The target was DNA polymerase-3 subunit epsilon from Hydrogenobacter.

Target sequence: MILLDRCIRYVYERVYGERFYRCNWDVDLNLTVSDTTFVVCDTETTGLDIKKDEPIAIGALKIRALHLDLSEKFYRLLKPKKLPDRSSIEIHGITPSDLTSVYTQEDVGKDLLNFAKGSVLVGYFFHFDLEMIRKLLKDLCPSIFLPYFIDVLDLYPGEKPSDMESMLSALGIPLSARHSALEDAYMTALIFLKLIKPYEKKKLKAVPLRVL

Starting minibinder sequence: MRRKREKKREYLRKLREIKRRIREFRKGEFTLDELIEEILERGSELLEVIRQMRESGLEDDPELQEEKFEVGEELHKLLPKLDEMRRERERRRR

All structures and effects on binding were computed, and none has been checked by experiment.

The first step made the mutation I50→V in the binder's second helix, where isoleucine packed against target V15. The variant was predicted to bind much more weakly than the starting sequence, which remained the working design. Valine only grazed V15, and binder L79 lost contact with target Y12, although the backbone of binder F69 gained a hydrogen bond to target Y16. One carbon shorter, valine probably left the hydrophobic packing around V15 incomplete.

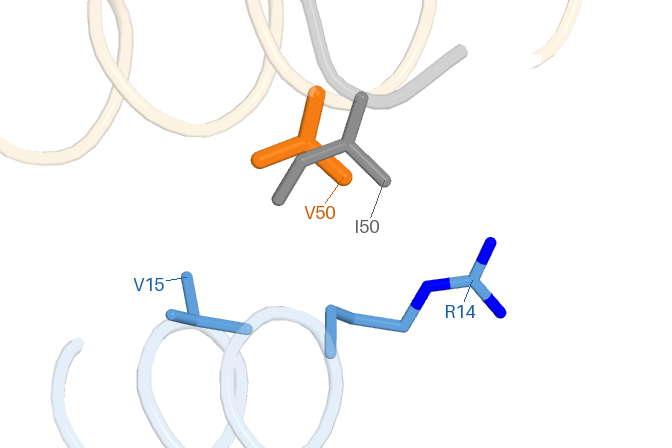
I50→V beside target R14 and V15, with the old side chain in gray, the new one in orange and target residues in blue. Each close-up shows one of several predicted models, with close polar atoms joined by dashes; the text follows the consensus of the predictions, so the two can differ.

R86→I, in the third helix, replaced an arginine that formed a salt bridge with target D5 while lying near the like charge of target R210. This was a far poorer predicted binder and was dropped. The complex could not be modeled with confidence, so its contacts were unknown. Isoleucine cannot pair with D5, which may explain the loss.

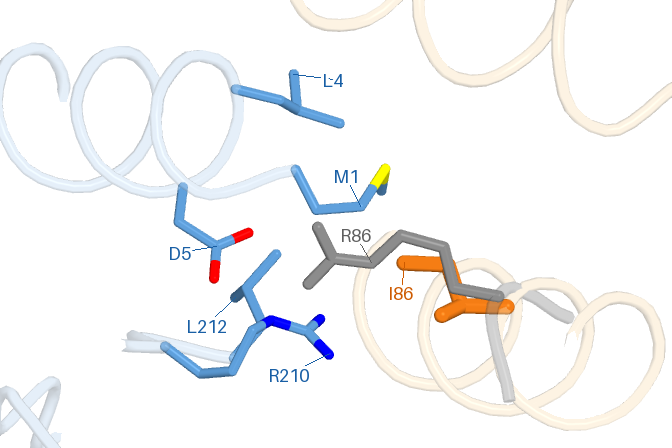
R86→I with target M1, L4, D5, R210 and L212.

D83→N, one helical turn away, changed an aspartate that was salt-bridged to target R210. The variant was predicted to bind more tightly and became the working design. Asparagine packed against L212, the last residue of the target sequence, and hydrogen-bonded to its backbone. An amide can donate a hydrogen bond where a carboxylate cannot, and this new hold apparently outweighed the salt bridge.

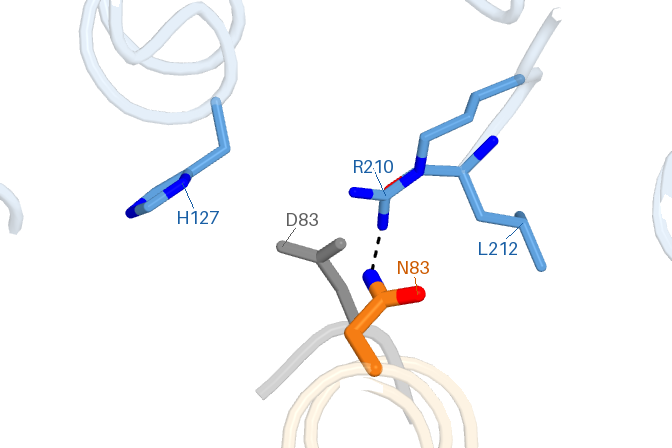
D83→N with target H127, R210 and L212.

I36→T altered a second-helix residue that rested on target L4. Predicted binding was about the same, and I36 was kept. The smaller, more polar threonine still packed on L4, suggesting that this contact did not need the full isoleucine.

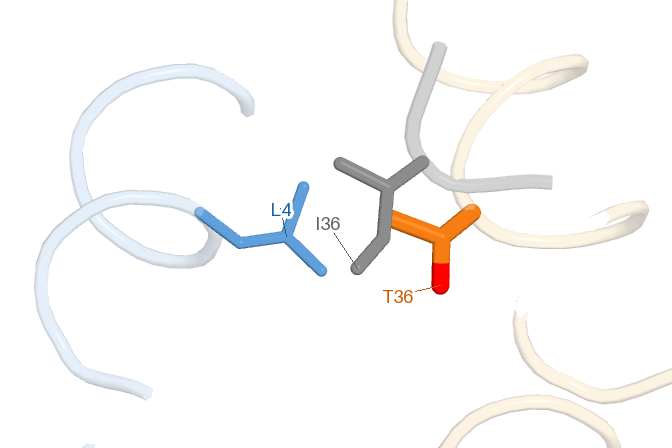
I36→T next to target L4.

I36→M put a longer, unbranched side chain in place of the same isoleucine against target L4. The result was a comparable predicted binder and was not adopted. Methionine maintained the contact, while binder R94 no longer sat near the like charge of target K160. Side-chain shape seemed to matter little at position 36.

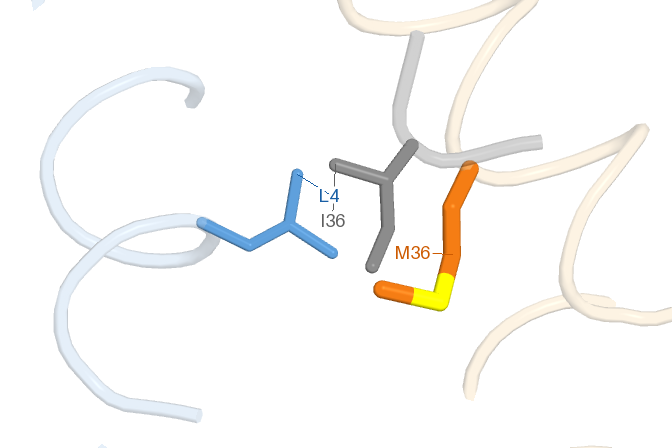
I36→M next to target L4.

L47→W replaced a second-helix leucine that lay against target Y10, V11 and R14. Binding was predicted to be much weaker, so leucine stayed. No reliable arrangement of the two chains emerged. The bulky indole may have been too large for the space against the target helix, though there were no dependable contacts to confirm this.

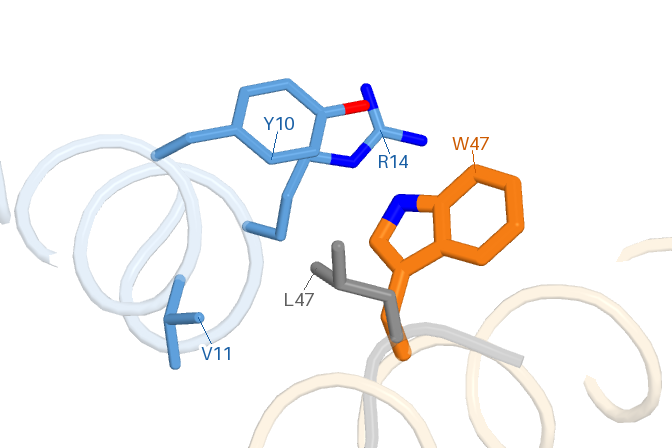
L47→W with target Y10, V11 and R14.

G43→M added a side chain in the second helix where glycine had hardly touched target V11. The prediction for binding was essentially unchanged, and the mutation was set aside. Methionine packed against target C7, I8 and V11, so there was room for it, but the contacts did not explain why the added packing brought no benefit.

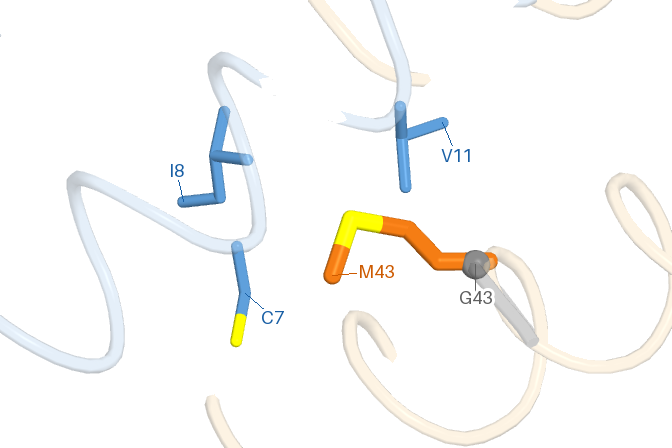
G43→M with target C7, I8 and V11.

L46→R exchanged a second-helix leucine packed on target V15 for a charged residue. This variant was predicted to bind more weakly and was not carried forward. The binder settled into a different position, with arginine making only glancing contact with V15. A charged group was probably a poor substitute for leucine against this nonpolar side chain.

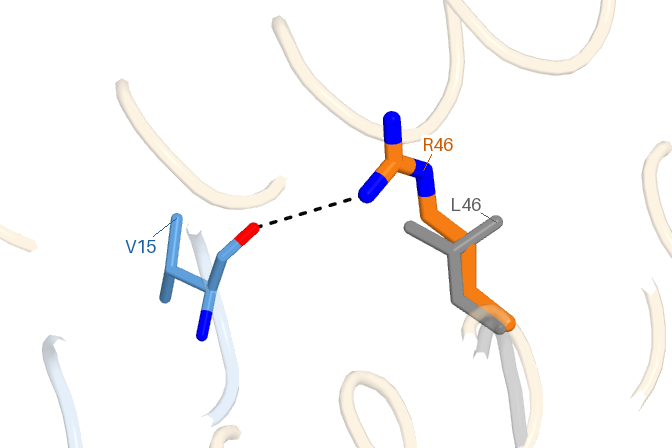
L46→R near target V15, with the old binder superimposed on the new pose.

E73→D shortened a third-helix glutamate that hydrogen-bonded to target Y16. The variant was neither a better nor a poorer predicted binder, and E73 was retained. Aspartate scarcely reached Y16, so the hydrogen bond appeared to contribute little, as is common when water can take a partner's place.

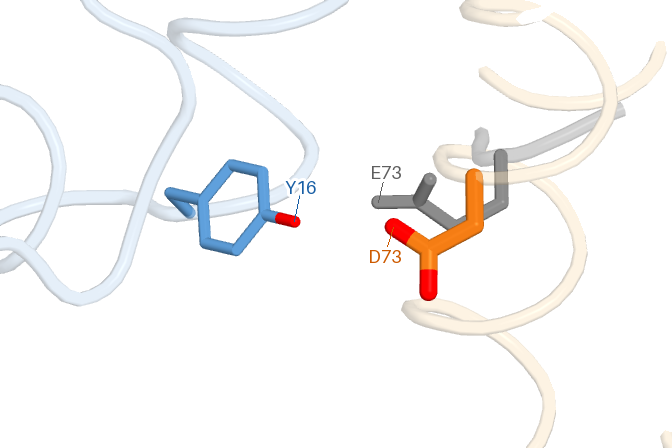
E73→D next to target Y16.

R94→Q neutralized the binder's C-terminal residue, whose positive charge lay close to that of target K160. Predicted binding held level, and the working design stayed as it was. Glutamine only brushed K160. Any repulsion between the flexible chain end and this target loop had probably been mild.

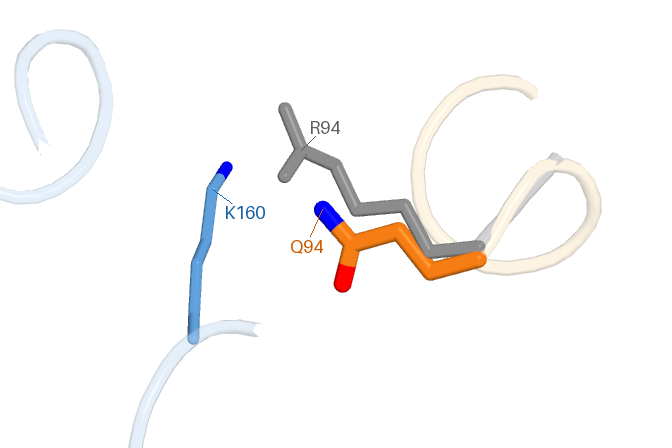
R94→Q near target K160, with the old binder superimposed on the new pose.

R86→E reversed the charge of the arginine that paired with target D5 and sat near target R210. The variant was predicted to bind far more weakly and was discarded. Glutamate formed a salt bridge with R210 and packed on target M1, while binder N83 gained a hydrogen bond to target H127 but lost its packing on target L212. Both substitutions at position 86 removed the positive partner for D5, which suggested that this pairing mattered more than relieving the repulsion with R210.

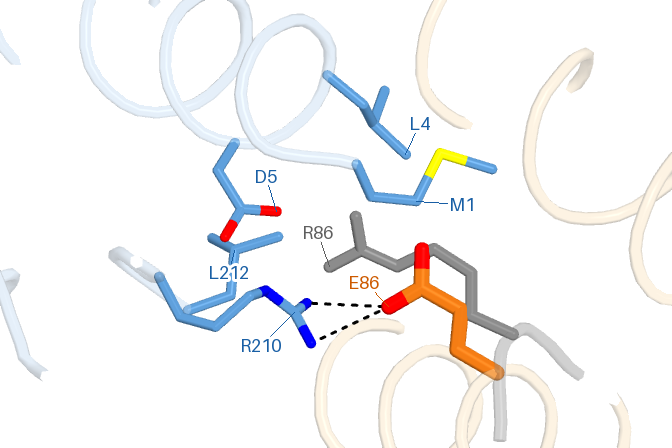
R86→E with target M1, L4, D5, R210 and L212.

R94→W put an aromatic ring in place of the terminal arginine near target K160. It made no appreciable difference to predicted binding and was left out. Tryptophan made little contact with K160, although binder H76 gained a hydrogen bond to target Y12. As with glutamine, the chain end seemed to have little influence.

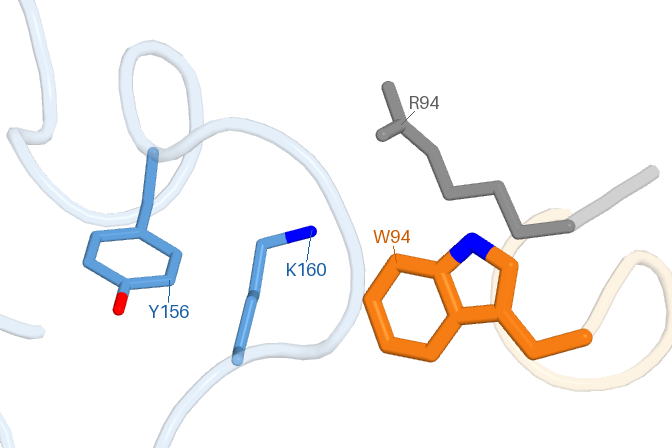
R94→W with target Y156 and K160.

E90→P, late in the third helix, removed a negative charge that lay near target D154. The variant was a similar predicted binder, and glutamate was kept. Proline had no consistent contact with the target, and binder R94 was no longer close to target K160. Proline tends to disrupt helices, but this near the terminus any distortion may have spared the main interface.

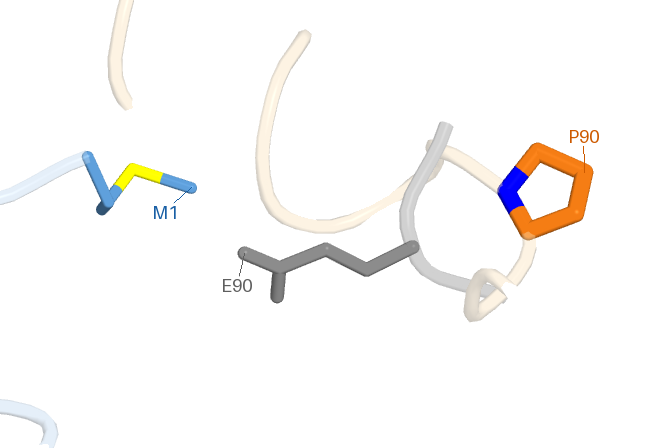
E90→P shown with target M1.

I36→K introduced a positive charge in place of the isoleucine on target L4. The variant was predicted to bind about as tightly as the working design and did not replace it. Lysine still packed on L4, presumably through its aliphatic stem. Binder L40 picked up target C7, and binder E90 formed a salt bridge with target R210. The tolerance of threonine, methionine and lysine suggested a partly exposed position.

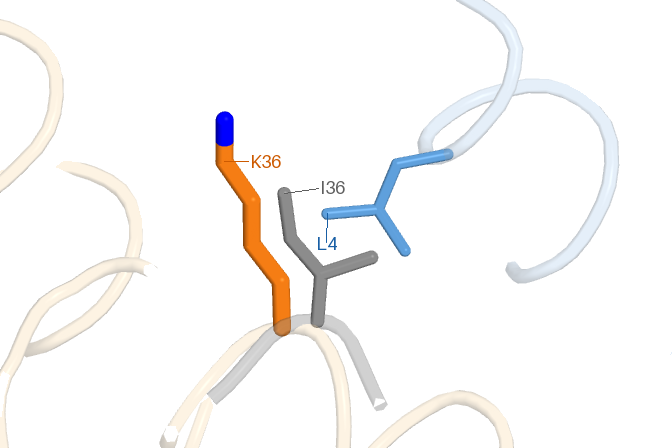
I36→K next to target L4.

L79→F enlarged a third-helix leucine that packed against target I8 and L212 in the working design. This was a better predicted binder and became the new working design, with N83 retained. Phenylalanine kept those contacts and also reached target Y12 and I144, while binder R87 gained salt bridges with target D151 and D154. The ring probably filled the hydrophobic site more fully, and the new charge pairs may have helped too.

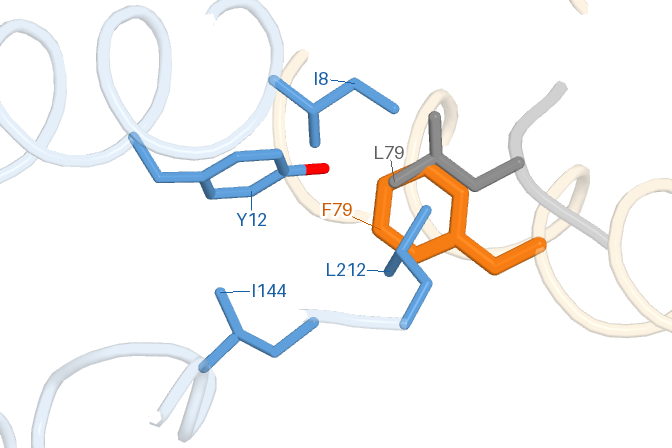
L79→F with target I8, Y12, I144 and L212.

G72→A added a methyl group to a third-helix glycine whose backbone hydrogen-bonded to target Y12. Predicted binding stayed about the same, so glycine remained. Alanine preserved the hydrogen bond and packed on target Y12 and V15, but binder L75 lost its contact with Y12 and binder R87 lost its salt bridge with target D154. The gains and losses may have canceled.

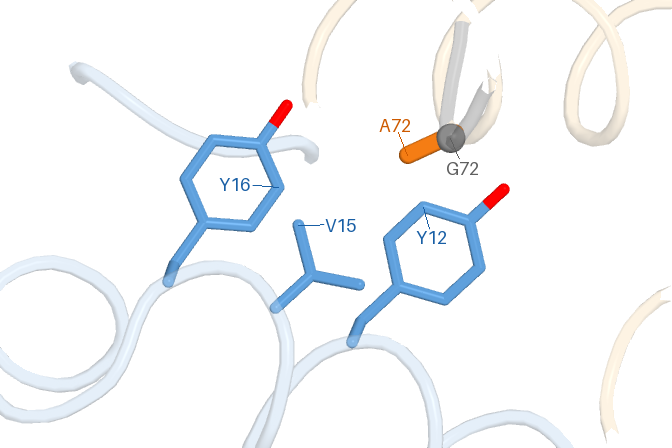
G72→A with target Y12, V15 and Y16.

The best design overall carried D83→N + L79→F. It was predicted to bind more tightly than the starting minibinder, and its interface was modeled with confidence.

Final sequence: MRRKREKKREYLRKLREIKRRIREFRKGEFTLDELIEEILERGSELLEVIRQMRESGLEDDPELQEEKFEVGEELHKLFPKLNEMRRERERRRR

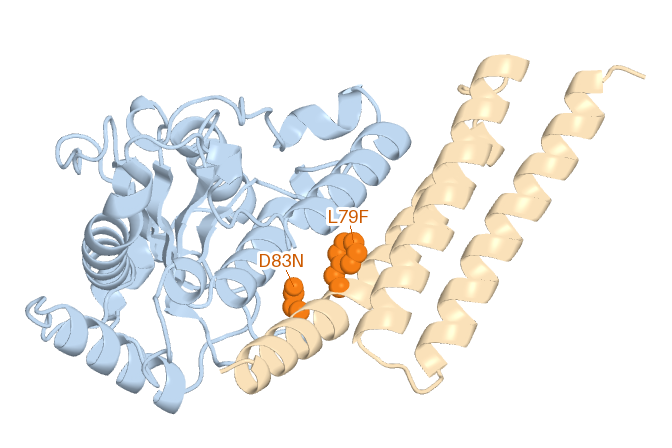
The final complex, with the target in pale blue, the binder in pale orange and the side chains that differ from the start as orange spheres.

Taken together, the predictions favored a close hydrophobic fit along the target's N-terminal helix. Binder L46 and I50 covered target V15, and binder L47 lay against target Y10, V11 and R14. Medium-sized aliphatic side chains suited these positions, whereas arginine at 46, tryptophan at 47 and valine at 50 were changes to avoid. At binder position 79, an aromatic ring spanning target I8, Y12, I144 and L212 was preferred to leucine.

Among polar contacts, the models favored a neutral amide at binder position 83, which in the final design hydrogen-bonded to target R210 and the backbone of target L212. They also favored keeping binder R86 opposite target D5, since both a hydrophobic and an acidic replacement were predicted to bind much more weakly. Binder R87 paired with target D151 and D154, but its contribution was never tested alone. Binder positions 36, 43, 72, 73, 90 and 94 tolerated the substitutions tried, and extra packing or the removal of a nearby like charge was not in itself enough to tighten predicted binding there.